Biochemist: A phenylalanine sits beside a proline in a loop at the binding site of this YqcC-like domain-containing protein from unclassified Cycloclasticus.

The target is: MKNKYHAVADVLLKLEMEMRANSLWTAITPSSVGLHSIQPFCVDTLFFHEWLQFIYIPQLKNIVEEGRQLPSSCDIVPMAEESFKLTNKRTDTILELLVECEQILMT

The starting minibinder is: GAFDIENLTPEELKEYRKYGGRALAKAMARLVKKYGREKGIEKLRKITEEQVREMLEKHPEFYEELRDPNNALNKSSIFVKYAAKYL

Structure prediction before any mutation:
Amino acid sequence: MKNKYHAVADVLLKLEMEMRANSLWTAITPSSVGLHSIQPFCVDTLFFHEWLQFIYIPQLKNIVEEGRQLPSSCDIVPMAEESFKLTNKRTDTILELLVECEQILMT
Amino acid sequence: GAFDIENLTPEELKEYRKYGGRALAKAMARLVKKYGREKGIEKLRKITEEQVREMLEKHPEFYEELRDPNNALNKSSIFVKYAAKYL
């Protein structure tokens, strides 16, 4: 039986794979100050795909691995939609995966 | 914070206050389109800094939550929830 943690882990794996396939996965780690911005989505210090790579994915993965309570929603789809309009890179599958993850979290 | 939010239309400002996260995203897109990414993000940062400051003055209990590295995802959710009430 596939549970919520398993479903989130699967989506996070697919999300990383799609981000790598579309050149939205960076080898350059942002500064500690940048990663700890108190601004929503670290909008002052990170591109949205960096926020996904260094904040969203690792935090959900850690919650799954530690068995902690998953958030009921991260409210990220509108920001993803608008951020992805600013790039020429292919993001439609990435957006679909983010929508799927939010739907899983809301169950 | 003397940030000037006159770059938002009245409709964008109303949506920003009602739907927080989507309004933030649309404000970012408009500012980046108008001023380029660097200057557009600088202007957006001033809006969000003022709003975070105002939120924390009214709800100082959120300060520890915003700084907790184990709750990094909460930053966006707290702002979105609060924007629907005040922004």

Structural biologist: Every structure and binding effect we discuss is computed rather than measured. Mutations are in the binder, and the residues they contact are the target's.

Biochemist: Phe79, in helix 4, rests on target Pro40. Does Phe79→Met undermine that?

Structural biologist: No, predicted binding improves, making this the current lead. Methionine keeps the contact, and binder Lys75 also reaches Pro40. A flexible chain may fit better here.

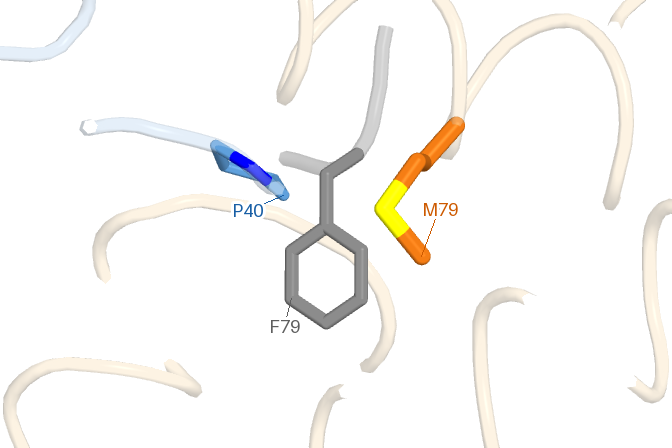
Phe79→Met beside target Pro40, with the old side chain gray, the new one orange and target residues blue. Throughout, dashed lines are the polar contacts of just the one model drawn; the text counts only contacts that most of the models share.

Biochemist: Loop residue Leu73 nestles among target Trp51, Ile55, Tyr56, Gln59, Leu60 and Cys74, while Ser76 touches Pro40. What would you expect from Leu73→Tyr/Ser76→Phe?

Structural biologist: Expect much weaker binding. Phe76 adds Phe41, but Tyr73 keeps only Tyr56 and Cys74 while picking up Pro71. The ring may fit that pocket poorly, though either mutation could be responsible.

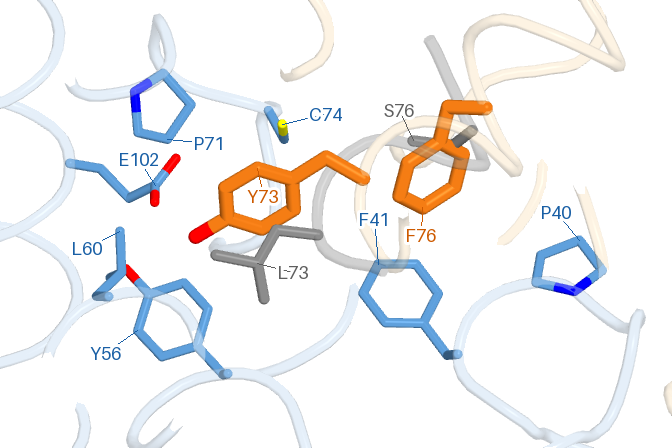
Leu73→Tyr/Ser76→Phe with target Pro40, Phe41, Tyr56, Pro71 and Cys74.

Biochemist: Glu49, in helix 2, lies near the like charge of target Asp44. Should Glu49→Asp be avoided?

Structural biologist: Yes, predicted binding drops. Aspartate hydrogen-bonds to Gln39, but the repulsion presumably remains, and binder Thr48 loses Val43.

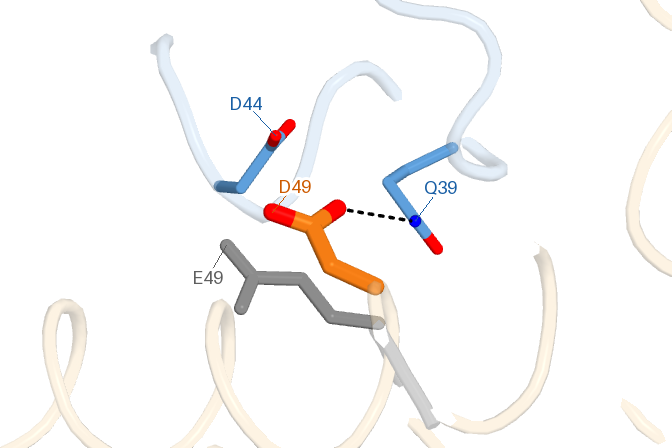
Glu49→Asp with target Gln39 and Asp44.

Biochemist: Leu44 grazes target Val43, and Leu66, in helix 3, contacts Ile38. Does Leu44→Ile/Leu66→Ile undermine the current lead?

Structural biologist: Yes, severely in the prediction, and no reliable binding pose emerges. Branching near the backbone may disturb either helix.

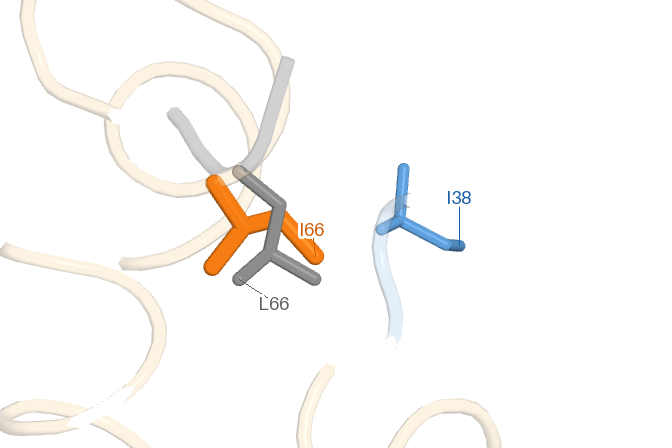
Leu66→Ile near target Ile38.

Biochemist: Arg22, in helix 1, lies against target Pro78. What about Arg22→Gln?

Structural biologist: Expect weaker binding. Glutamine still touches Pro78, but giving up a positive charge near the target's Glu81 and Glu82 probably hurts.

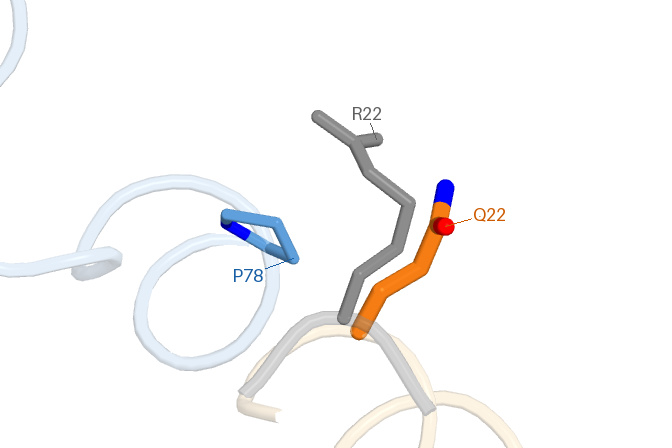
Arg22→Gln beside target Pro78.

Biochemist: Should Leu44→Ala be avoided, given that the leucine only brushes target Val43?

Structural biologist: Yes, predicted binding falls sharply, and the binder's placement becomes uncertain. So faint a contact doesn't explain that; the leucine may support the binder's own fold.

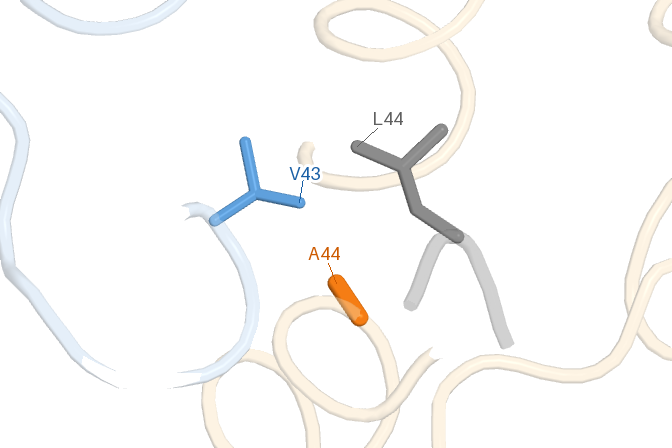
Leu44→Ala near target Val43.

Biochemist: Ala29 touches target Glu82, and Leu66 touches Ile38. Does Ala29→Leu/Leu66→Val undermine the fit?

Structural biologist: Yes, the prediction is far worse, with no dependable pose. Leucine may crowd Glu82, or valine may pack poorly; I can't separate them.

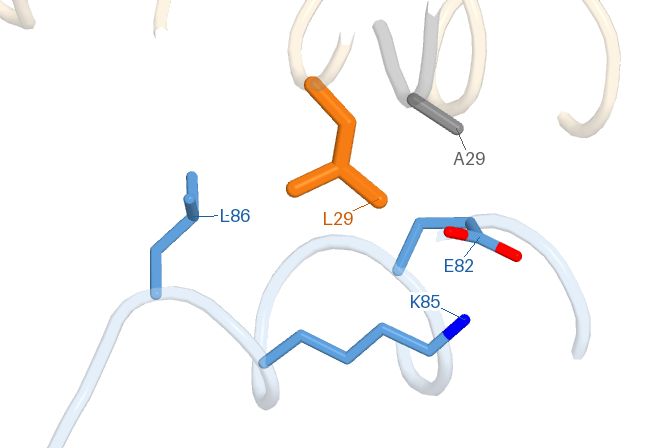
Ala29→Leu with target Glu82, Lys85 and Leu86.

Biochemist: Leu24 contacts target Phe41 and Met79, and Leu73 occupies its pocket. What do you expect from Leu24→Gly/Leu73→His?

Structural biologist: Much weaker binding is expected, without a trustworthy pose. Two hydrophobic contacts are altered at once, and glycine may also loosen helix 1.

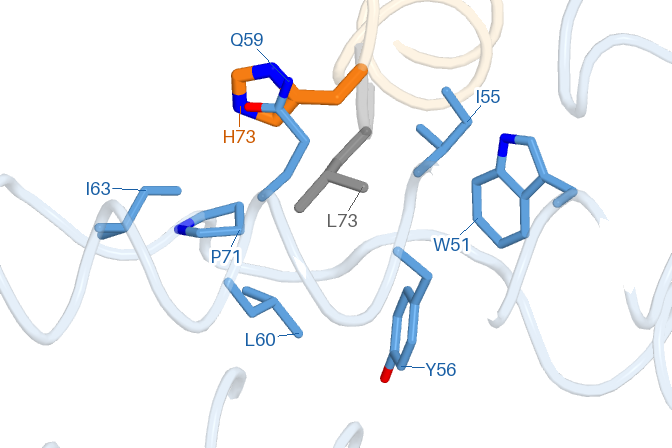
Leu73→His laid onto the earlier design's pose, with target Trp51, Tyr56 and Leu60.

Biochemist: Ala25 sits against target Pro78, Met79 and Glu82. Should Ala25→Met be avoided?

Structural biologist: Yes, modelled binding declines. Methionine reaches Val43, Met79, Ser83 and Leu86, but the pose shifts, and binder Leu24 and Met28 lose target Met79. The space seems to suit something small.

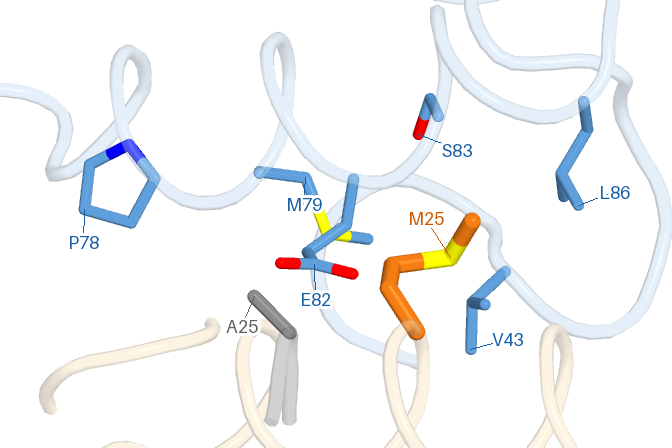
Ala25→Met with target Val43, Met79, Ser83 and Leu86.

Biochemist: Gly21's backbone hydrogen-bonds to target Asp75. Does Gly21→Ile undermine the current lead?

Structural biologist: No, it builds on it in the prediction and becomes the current lead. Isoleucine packs against target Phe41 and Met79, probably filling hydrophobic space that glycine leaves empty. Binder Arg22 also forms a salt bridge with Glu81.

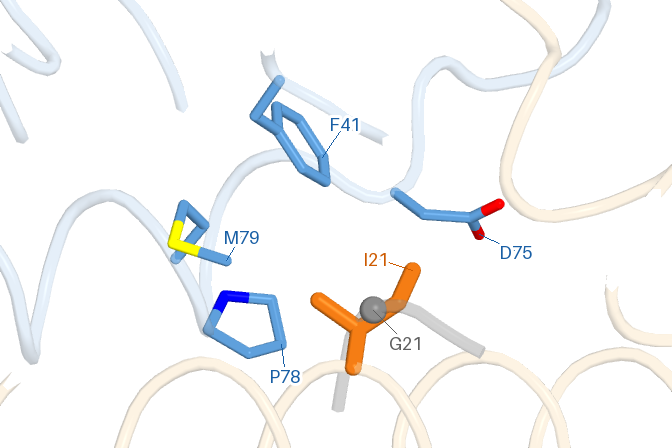
Gly21→Ile with target Phe41, Asp75 and Met79.

Biochemist: Arg22 now touches target Pro78 and Glu81, while Leu66 skims Ile38. What would Arg22→Gly/Leu66→Ile do?

Structural biologist: Expect weaker binding. Ile66 packs against Ile38, but Gly22 hardly reaches Pro78 and has no salt bridge. That echoes the glutamine result, though this design doesn't isolate the cause.

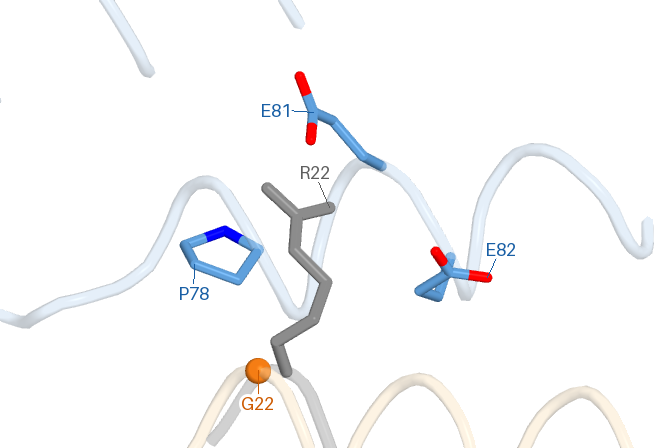
Arg22→Gly with target Pro78, Glu81 and Glu82.

Biochemist: In helix 2, Ile41 contacts target Asp44, and Thr48 just grazes Gln39. Should Ile41→Leu/Thr48→Leu be avoided?

Structural biologist: No, it boosts predicted binding and becomes the current lead. Leu41 keeps Asp44, Leu48 settles against Gln39, and binder Leu44 gains Asp44. Closer packing or leucine's preference for helices could explain it, with neither mutation credited alone.

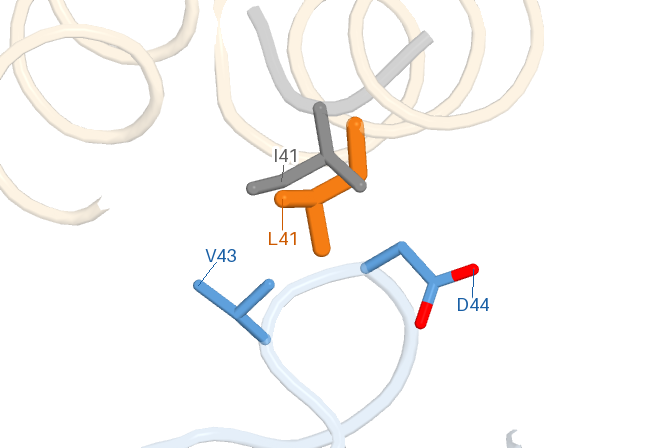
Ile41→Leu with target Val43 and Asp44.

Biochemist: Leu24 now contacts target Pro40, Val43 and Met79. Does Leu24→Phe undermine that?

Structural biologist: Yes, predicted binding falls steeply. The ring keeps those partners and adds Phe41, so the contacts don't explain the loss. It may simply be too bulky.

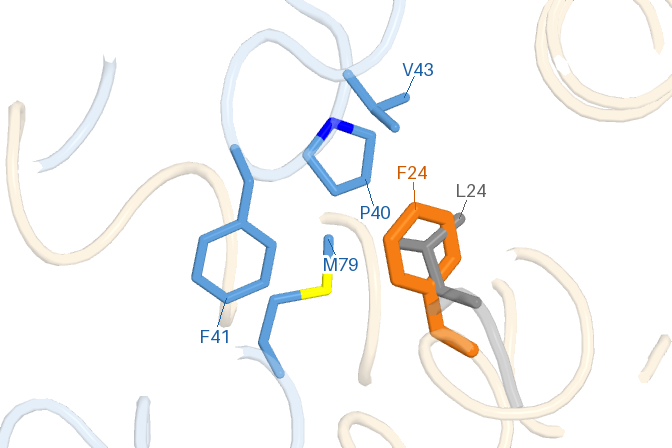
Leu24→Phe with target Pro40, Phe41, Val43 and Met79.

Biochemist: Leu48 lies against target Gln39. What would you expect from Leu48→Ile?

Structural biologist: Weaker binding, likely. Gln39 stays in contact, but binder Leu24 loses Pro40. Isoleucine branches near the backbone, like the original threonine, which may suit this helix less well.

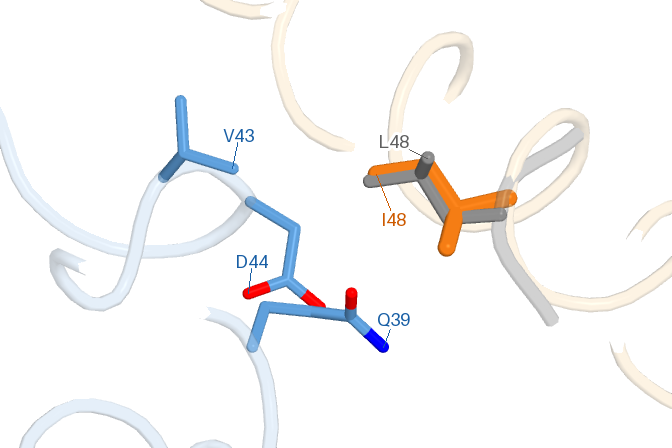
Leu48→Ile with target Gln39, Val43 and Asp44.

Biochemist: Met28 contacts target Val43 and Leu86, and Val52 scarcely reaches Ile38. Should Met28→Gln/Val52→Leu be avoided?

Structural biologist: No, predicted binding rises, and this becomes the current lead. Gln28 still touches Val43 and hydrogen-bonds to the backbone of Val43 and Leu46, while Leu52 only brushes Ile38 and Gln39. The hydrogen bonds are a plausible cause, but both mutations arrive together.

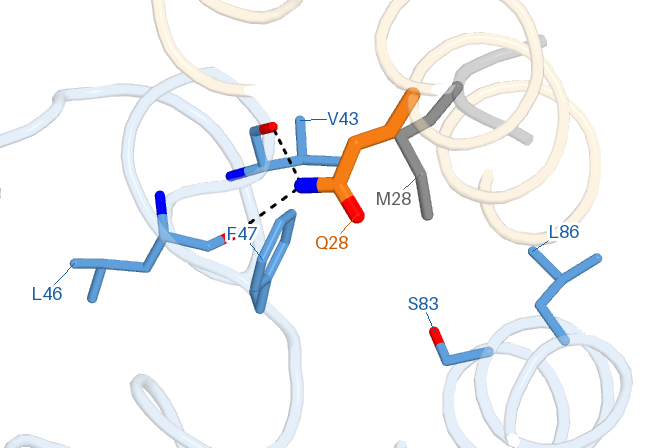
Met28→Gln with target Val43, Leu46 and Leu86.

Biochemist: Leu73 contacts target Trp51, Tyr56, Gln59, Leu60 and Cys74. Does Leu73→Trp undermine that?

Structural biologist: Yes, the predicted loss is large. Tryptophan gives up Trp51 and Tyr56 and gains Pro71, while binder Tyr63 and Leu66 lose Ile38. The pocket apparently suits leucine's shape better than a ring.

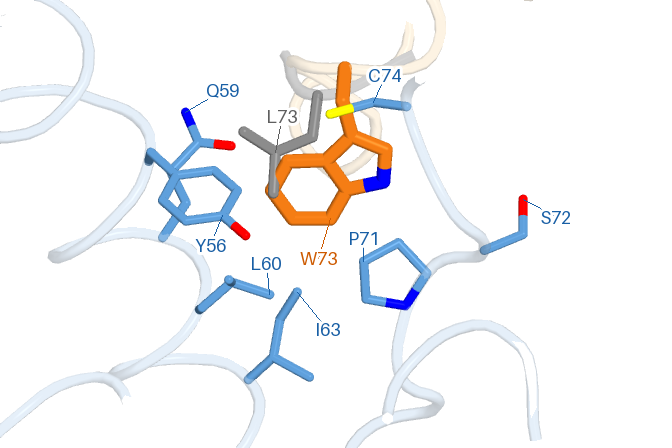
Leu73→Trp with target Tyr56, Gln59, Leu60, Pro71 and Cys74.

Biochemist: Leu66 contacts target Ile38. Lys75 hydrogen-bonds to the Ser37 backbone and lies along Ile38, Gln39 and Pro40. What about Leu66→Lys/Lys75→Arg?

Structural biologist: Expect much weaker binding. Arg75 keeps Ser37 and Ile38 but loses Gln39 and Pro40. Lys66 hardly meets Ile38, and binder Tyr63 loses it. Either mutation may loosen the hold on this loop.

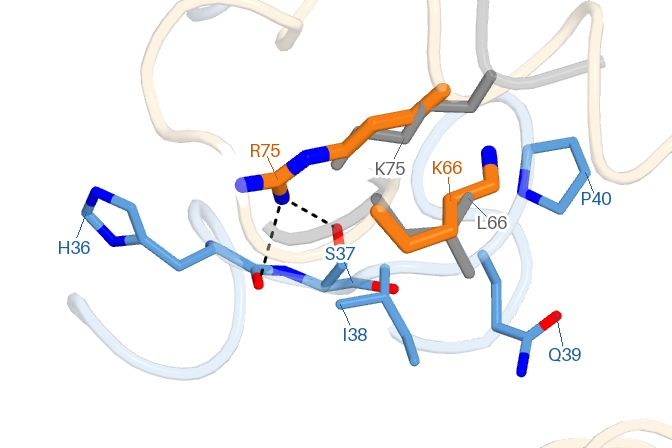
Leu66→Lys/Lys75→Arg with target Ser37, Ile38, Gln39 and Pro40.

Biochemist: Which design comes out best overall?

Structural biologist: The one carrying Gly21→Ile/Met28→Gln/Ile41→Leu/Thr48→Leu/Val52→Leu/Phe79→Met. It is predicted to bind far better than the start, with a confidently modelled interface.

Its sequence is: GAFDIENLTPEELKEYRKYGIRALAKAQARLVKKYGREKGLEKLRKILEEQLREMLEKHPEFYEELRDPNNALNKSSIMVKYAAKYL

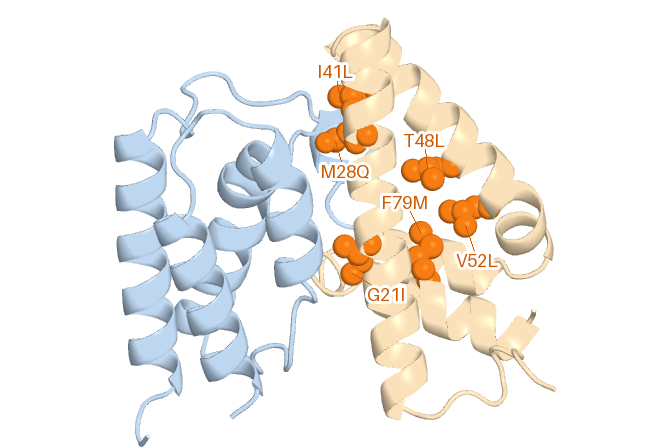
The final complex, with the target pale blue, the binder pale orange and side chains that differ from the start as orange spheres.

Biochemist: So what does this target want from a binder?

Structural biologist: The predictions favor nonpolar, non-aromatic side chains on its hydrophobic patches: binder Leu73 in the pocket by Trp51 and Tyr56, Ile21 against Phe41 and Met79, and Leu24 and Met79 on Pro40. Binder Leu48, Leu66 and Lys75 line the target loop around Ile38 and Gln39, and Leu44 is worth keeping despite its modest contacts.

The favored design also offers Arg22 to the target's Glu81 and Glu82, and Gln28 to the loop backbone, while keeping positions 25 and probably 29 small. The predictions disfavor rings at binder positions 24 and 73, losing the positive charge at 22, aspartate at 49, and isoleucine in place of Leu48.